# Side-chain choices for a minibinder against Treponema nitrogen regulatory protein P-II

Target, P-II from Treponema: MMTAYDLIICIVPHDEGEFITKTAVSAGAGGGTVMMGRGTTASGVLHALALGDMPKDIVYILVPAEKKSDVVDAITAASEAKKKKFGVLVTAESAKLLKTGTVSGGGDYMAQKTTHQMITVIANKGYADDIMAAARKAGAGGGTIINARGTATPGDAKFFGMEIVPEKEMIFIIIDSEKLDGVFEAVRTLPCLAEPGSGIAFCTPVGDFTLLGKKS

Starting 70-residue minibinder: MSEKAEKFAKIFGDFMKRQIRRNFPESEKVEVEAKIEDNKLYLKIIVGDKKIAEVMEVPEEVFSNLEEEQ

Co-folded model of the target and the binder:
Amino acid sequence: MMTAYDLIICIVPHDEGEFITKTAVSAGAGGGTVMMGRGTTASGVLHALALGDMPKDIVYILVPAEKKSDVVDAITAASEAKKKKFGVLVTAESAKLLKTGTVSGGGDYMAQKTTHQMITVIANKGYADDIMAAARKAGAGGGTIINARGTATPGDAKFFGMEIVPEKEMIFIIIDSEKLDGVFEAVRTLPCLAEPGSGIAFCTPVGDFTLLGKKS
Amino acid sequence: MSEKAEKFAKIFGDFMKRQIRRNFPESEKVEVEAKIEDNKLYLKIIVGDKKIAEVMEVPEEVFSNLEEEQ
Repeated sequence: MMTAYDLIICIVPHDEGEFITKTAVSAGAGGGTVMMGRGTTASGVLHALALGDMPKDIVYILVPAEKKSDVVDAITAASEAKKKKFGVLVTAESAKLLKTGTVSGGGDYMAQKTTHQMITVIANKGYADDIMAAARKAGAGGGTIINARGTATPGDAKFFGMEIVPEKEMIFIIIDSEKLDGVFEAVRTLPCLAEPGSGIAFCTPVGDFTLLGKKS
Repeated sequence: MSEKAEKFAKIFGDFMKRQIRRNFPESEKVEVEAKIEDNKLYLKIIVGDKKIAEVMEVPEEVFSNLEEEQ
């Protein structure tokens, strides 16, 4: 029997990533990581007043495919003790082809049919507001900005083989699949992504979209 | 522990490469390398002339369950 891993991706408030990882591990997850970011509200009024930028944790969890439902259910249930609109959870098939240590090409690059897409943008620091404005104008609700540059030091340069100042931000935008073409085109054609040496954008089909938090 | 970290980094890197690969033409160079060392995840991404290097903190306890899926 081939063992496959799926990814569970959670976007939750700052400092709540450990709550998610501990819950997931207790329910049988294989491992994970936490990245820091910030989110914006869907409301244009709060954004215009600079009140919508809230710190977020982005949690990636590897889970055996047969345990995915149990782990999703555990996170969902545990999160009911948290505030309303605590966060979101989605899933992606990520490690099914990696059990043997090779990418078996399976020919399965066709888009998974899902109700949602996650657009990932990696761009130079300072462009996140422009990216979110373009996405929102094209129909997106909101996003989360991950600041992944915070711990690089001169000693880290040896891994990269180049002198890179890690002045990039990662932005995750979860949207209805029906909005993908418009939103993705609006984002990937921005100068901060289209020019040589600039950032990148890519999309990932995601499933099991779940709102986390208190129900009432 | 370093073996578990290598395994997670490999799987994470391959996931990232697959997602990026799908969004760029076959003629475009796509390389992704991930490594975990000292509670840091190092991520190097190359797409054509675009080069991205990121470092992220990783909680050590999160790796303990990647071992020995028999």

The site is broad and largely built from target strands. The binder's first helix lies across target Gly31 to Thr33, Tyr60, Leu62 and Phe202, while its strands reach target Val34, Met35, Lys168 and the helical pair Phe159 and Phe160.

All structures and outcomes here are computed, not measured, and reflect how a predictive model scores each interface. Each step starts from the working design, meaning the best one so far.

## 1. Asn23 to Trp, Asn65 to Thr

Computed binding goes down sharply, and the starting design stays. Binder Asn23 lies against target Phe202 and hydrogen-bonds to the Cys203 backbone, while binder Asn65 bonds to the backbone of target Val25. Losing those amides or adding a bulky indole could be responsible, but the variant cannot be placed reliably enough to tell.

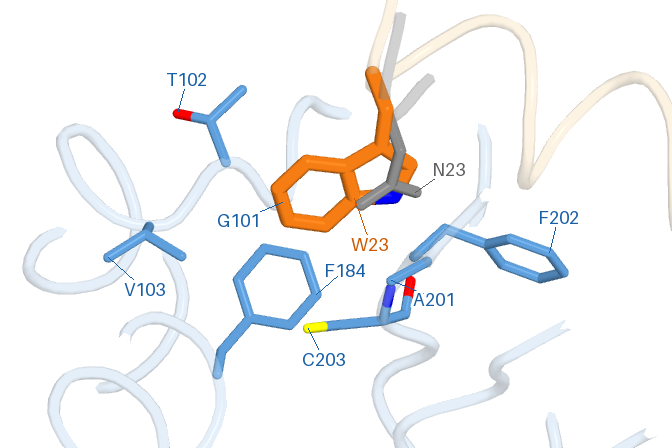
Asn23 to Trp near target Phe202 and Cys203, with the old side chain gray, the new one orange and target residues blue. In every panel, a dashed line is a polar contact in that particular model; the description keeps to bonds found in a majority of the models.

## 2. Phe8 to Leu, Val47 to Leu

The modelled interaction gets weaker, so both are dropped. The binder's Phe8 ring covers target Gly31, Gly32, Thr33 and Leu62, whereas leucine reaches only Leu62. Glycines expose flat backbone, which probably suits a ring better. Binder Leu47 also loosens its contact with target Ile200 and the binder shifts, leaving the blame uncertain.

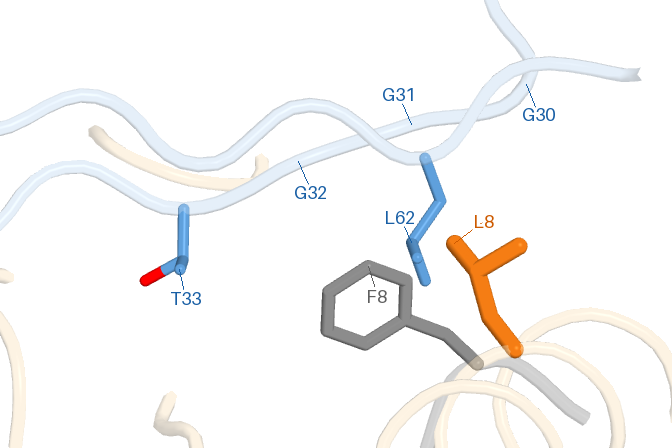
Phe8 to Leu beside target Gly31, Gly32, Thr33 and Leu62.

## 3. Glu60 to Lys, Glu61 to Lys

Predicted binding is stronger, and both lysines join the working design. Binder position 60, previously without a stable partner, now forms a salt bridge with target Glu18 and pairs with the Val34 backbone. Binder Glu61 had sat near that same acid, while Lys61 rests on target Thr33. Exchanging repulsion for attraction is a likely explanation.

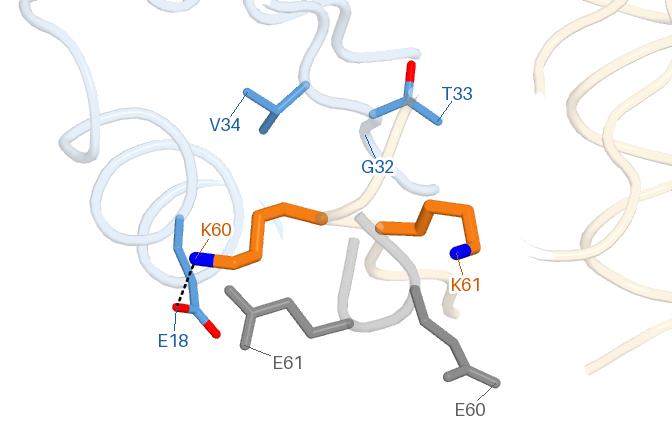
Glu60 to Lys and Glu61 to Lys near target Glu18, Thr33 and Val34, with the old binder overlaid on the new pose.

## 4. Ala53 to Met, Val55 to Gln, Lys60 to Leu

This variant is far inferior by the score and is discarded. Binder positions 53 and 55 both leave target Phe160, the methionine moving to target Ile122 and Lys168 and the glutamine to Thr151 and Thr153. Binder Leu60 loses the salt bridge and the backbone pairing. The whole binder also moves, so no single cause stands out.

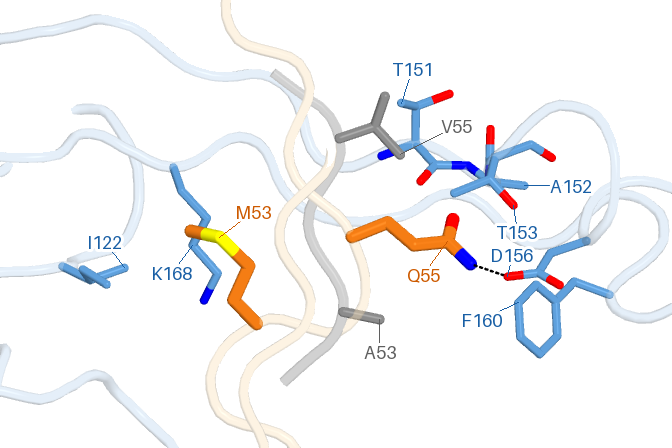
Val55 to Gln and Ala53 to Met near target Ile122, Thr151, Phe160 and Lys168, with the old binder overlaid on the new pose.

## 5. Lys40 to Glu, Val58 to Ile, Pro59 to Lys

Computed binding goes up, and all three are kept. Binder Pro59 touched only target Met36. Lysine adds salt bridges to target Asp15 and Asp57, a hydrogen bond to His14 and backbone pairing with Val34, plausibly helped by the backbone NH that proline lacks. Binder Glu40 pairs with target Arg149 and binder Ile58 settles on target Thr33, so the credit may be shared.

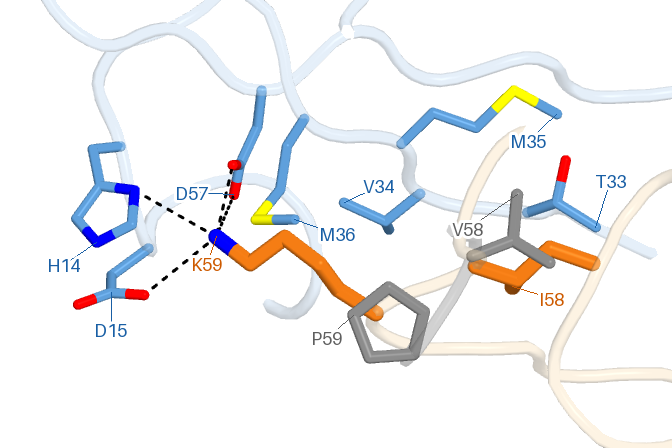
Pro59 to Lys and Val58 to Ile among target His14, Asp15, Thr33, Val34 and Asp57.

## 6. Phe12 to Tyr, Asp49 to Ile

Predicted binding is much weaker, and neither is retained. Binder Phe12 sits against target Tyr60, and binder Asp49 hydrogen-bonds to the backbone of target Gly197. No trustworthy arrangement emerges for the variant, so a buried hydroxyl or a lost loop bond is only a guess at the cause.

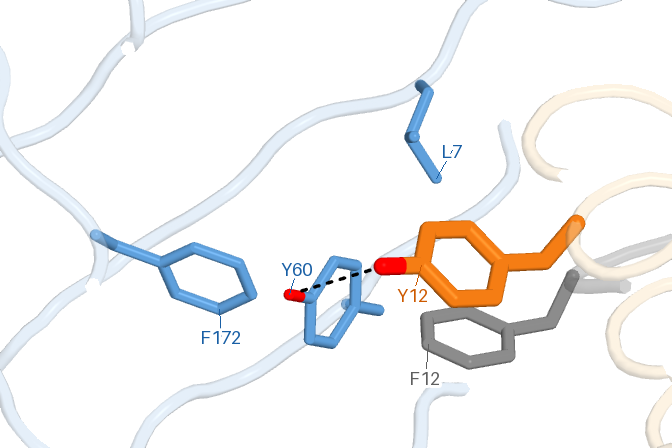
Phe12 to Tyr near target Leu7, Tyr60 and Phe172.

## 7. Val62 to Tyr, Asn65 to His

The pair is inferior by the score and is set aside. Binder Tyr62 keeps the backbone bond to target Gly32 and the contact with Thr21 but loses Val25, suggesting that a long ring fits this helix face poorly. Binder position 65 is marginal either way. Farther off, the binder helix loses contact with target Asp6 and Leu97.

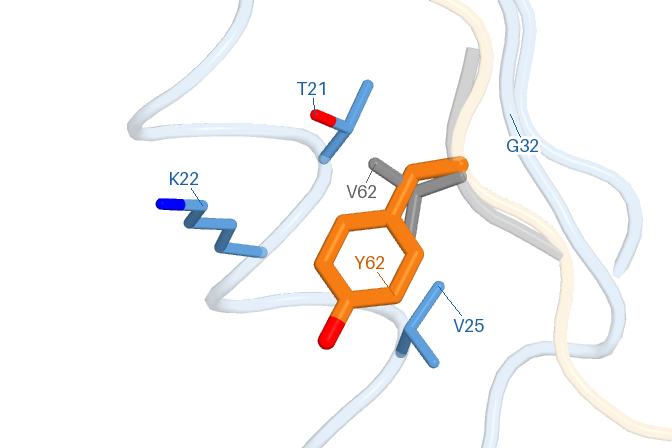
Val62 to Tyr beside target Thr21, Lys22, Val25 and Gly32.

## 8. Phe12 to Leu, Glu54 to Phe, Val62 to Ile

The modelled interaction gets stronger, making this the working design. Binder Glu54 engaged only target Lys168. Phenylalanine gives up a hydrogen bond there but spans target Ile122, Ala148, Lys168 and Met170, a largely greasy patch that should prefer it to a carboxylate. Binder Ile62 keeps valine's contacts and adds target Lys22, while binder Leu12 still meets target Tyr60. Their separate contributions are unresolved.

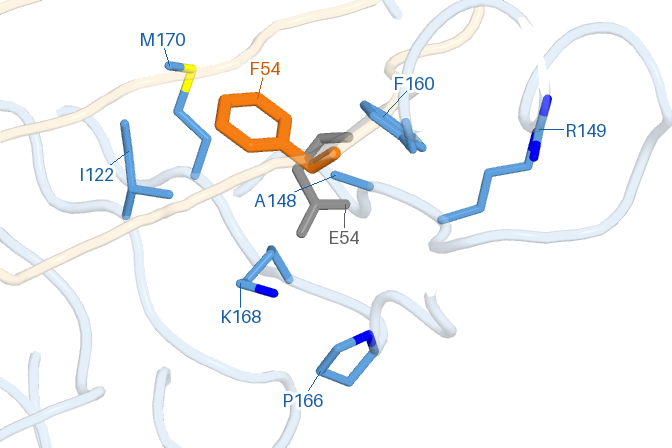
Glu54 to Phe among target Ile122, Ala148, Lys168 and Met170.

## 9. Val55 to Glu, Ser64 to Phe

Computed binding goes down, so the working design stands. Binder Glu55 gains a salt bridge with target Arg149 but abandons Phe160, and other contacts with target Phe159 disappear. Binder Phe64 keeps its backbone bond to target Gly30 and adds Val25. The new charge pair apparently does not repay the lost nonpolar packing.

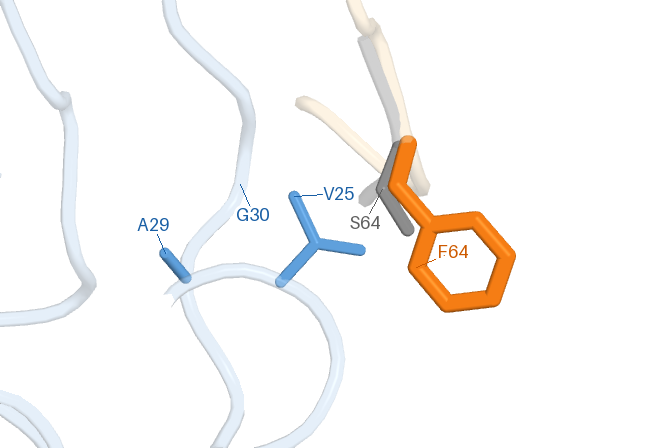
Ser64 to Phe near target Val25, Ala29 and Gly30.

## 10. Phe15 to Asp, Met16 to Val, Val47 to Phe

Predicted binding is weaker, and the set is rejected. Binder Phe15 nestles among target Leu7, Ala92 and Leu97, while aspartate only grazes the area and brings a charge to a nonpolar surface. Binder Val16 loses methionine's faint contacts. Fuller packing of binder Phe47 on target Ile200 seems insufficient to compensate.

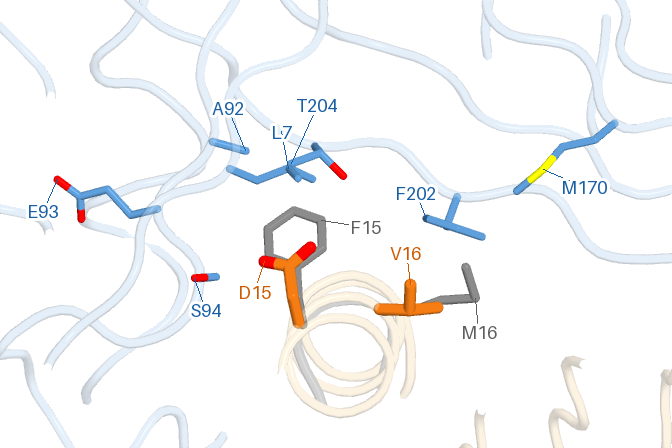
Phe15 to Asp and Met16 to Val near target Leu7, Ala92, Met170 and Phe202.

## 11. Phe8 to Gln, Lys44 to Met

With these two the modelled interaction gets weaker, and neither is kept. Binder Gln8 trades the ring's broad coverage for a hydrogen bond to target Thr33. Binder Lys44 had lain along target Phe159 and Phe160 and bonded to the Phe159 backbone, whereas methionine finds no lasting partner. Either loss could matter.

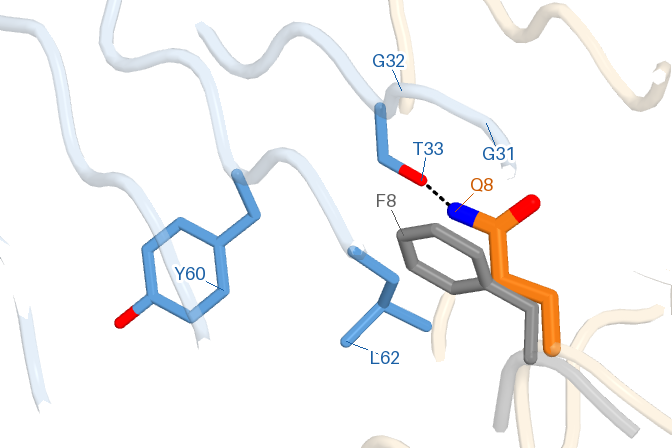
Phe8 to Gln beside target Gly31, Gly32, Thr33 and Leu62.

## 12. Ile20 to Trp, Phe54 to Ile, Ser64 to Tyr

Computed binding is about the same, so nothing is adopted. Binder Ile54 reaches the same target residues as phenylalanine, hinting that this patch needs no aromatic ring. Binder Trp20 keeps target Phe202 but loses Ile200. Binder Tyr64 behaves like Phe64 in step 9, which points to Glu55 as the likelier problem there.

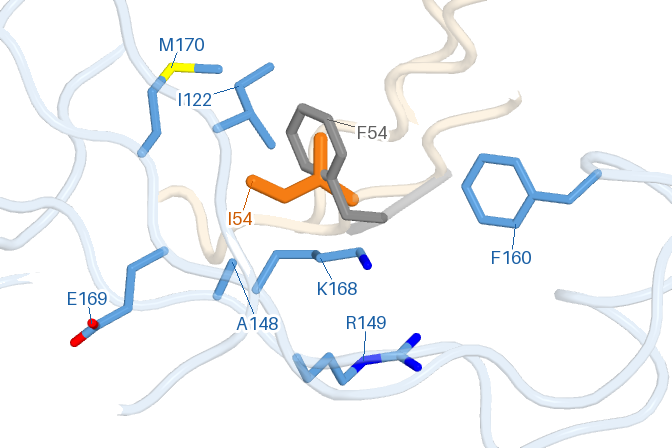
Phe54 to Ile among target Ile122, Ala148, Lys168 and Met170.

## 13. Met1 to Ser, Met56 to Leu

The result is superior by the score, and both carry forward. Binder Leu56 stays on target Met35 while exchanging Ile146 and Met170 for Ala148. Binder position 1 has no persistent contact before or after. The less flexible leucine may fit more neatly, but the contacts do not clearly explain the gain.

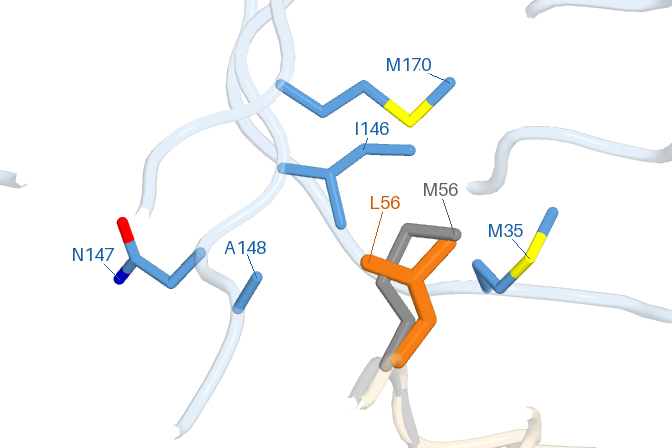
Met56 to Leu near target Met35, Ile146, Ala148 and Met170.

## 14. Phe8 to Asp, Ile20 to Val, Phe54 to Met

Computed binding goes down, and all three are dropped. Binder Asp8 touches only target Leu62, again leaving the glycines uncovered. Binder Met54 loses target Met170, while binder Val20 retains target Phe202. The missing ring at binder position 8 is a recurring suspect, though it is not isolated here.

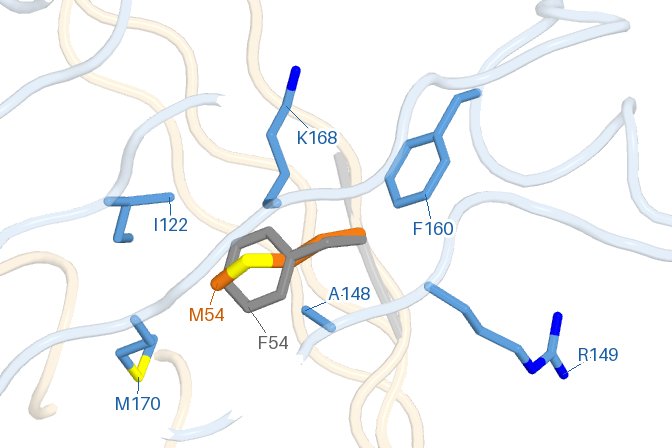
Phe54 to Met near target Ile122, Ala148, Lys168 and Met170.

## 15. Glu40 to Pro, Ala53 to Thr, Ser64 to Gly

Predicted binding hardly moves, and the working design stays. Binder Pro40 gives up the salt bridge to target Arg149 but also removes an acid near target Asp156, effects that may cancel. Binder Thr53 swaps packing on target Phe160 and Val165 for a backbone bond to Lys168. Binder Gly64 still pairs with target Gly30, which requires no side chain.

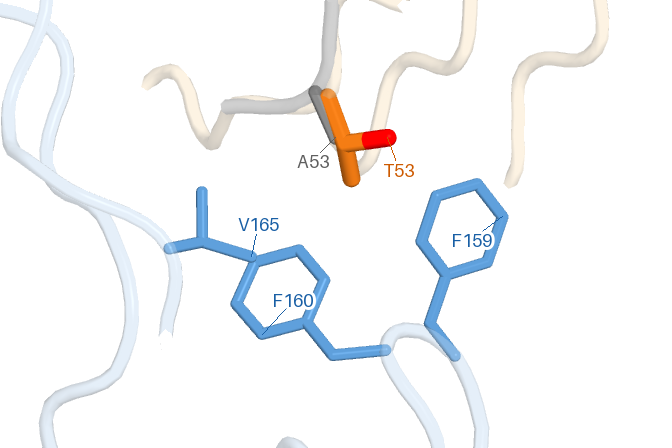
Ala53 to Thr beside target Phe159, Phe160 and Val165.

## 16. Lys35 to Gln, Glu40 to Ser, Lys60 to Gln

The modelled interaction is essentially unchanged, so these are not taken up. Binder Gln35 still rests on target Phe159, and binder Ser40 sheds both an attraction and a repulsion. By now binder Lys60 touches target Glu18 without a salt bridge, which may be why glutamine can replace it, keeping the pairing with target Val34 and adding a hydrogen bond to Thr21.

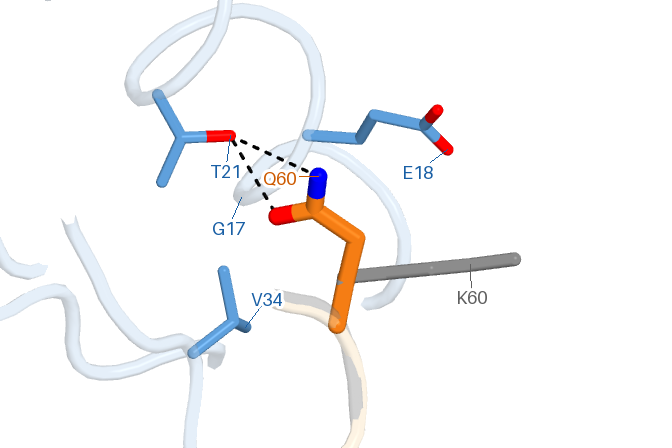
Lys60 to Gln near target Glu18, Thr21 and Val34.

## 17. Phe24 to Ile, Lys44 to Arg

This variant is roughly level by the score and is not carried forward. Binder Arg44 leaves target Phe160 but preserves the packing and hydrogen bond at Phe159, as another long, basic side chain might. Binder Phe24 only brushed target Ala201, so there is probably little to lose, and the Ile24 backbone bonds to target Lys99.

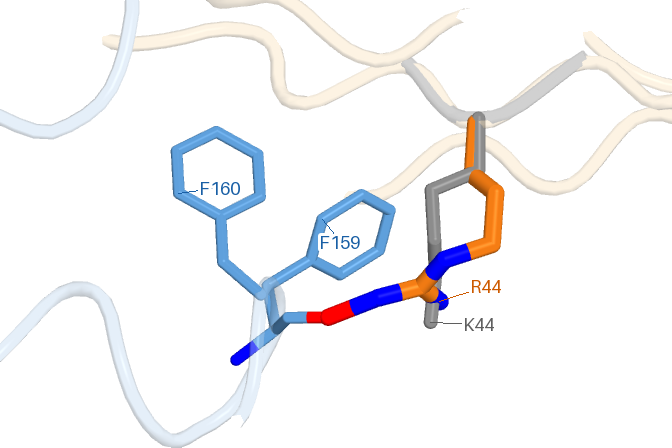
Lys44 to Arg beside target Phe159 and Phe160.

## What this target wants from a binder

The best design overall comes from step 13: SSEKAEKFAKILGDFMKRQIRRNFPESEKVEVEAKIEDNELYLKIIVGDKKIAFVLEIKKKIFSNLEEEQ

It combines the substitutions of steps 3, 5, 8 and 13. Its predicted binding is far stronger than at the start, and its interface is modelled with confidence.

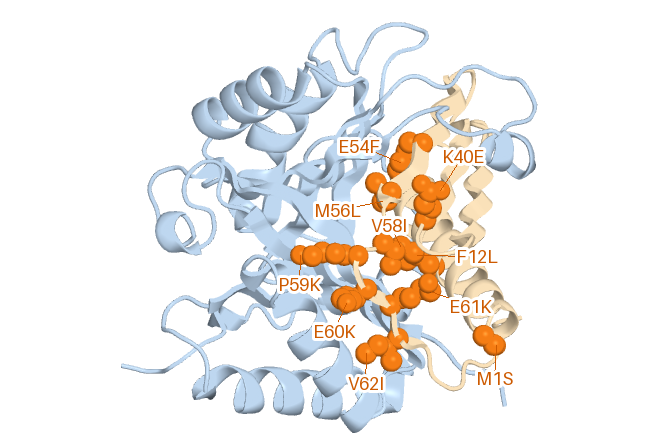
The final complex, with the target pale blue, the binder pale orange and side chains that differ from the start as orange spheres.

Because the substitutions come in groups, preferences at single positions are inferences. On the binder helix, the predictions favor phenylalanine at position 8 over target Gly31 and Gly32, a large hydrophobe at 15 against target Leu7 and Ala92, a nonpolar residue at 12, and asparagine at 23 for the target Cys203 backbone.

Along the binder strands, they favor phenylalanine or isoleucine at 54 for the patch around target Ile122, valine at 55 against target Phe160, leucine at 56, and a branched aliphatic residue at 62. They also favor lysine at 59 facing target Asp15 and Asp57, and no acids at 60 and 61 near target Glu18. Backbone pairing with target Gly30, Gly32, Val34 and Arg149 runs through this part of the interface. Binder positions 40 and 64 appear tolerant, and 44 accepts lysine or arginine.

The predictions argue against polar or charged residues at binder positions 8, 15 and 55, even when they offer a new hydrogen bond or salt bridge. They also suggest caution with large rings at 23 and 62, tyrosine at 12 and replacing Asp49.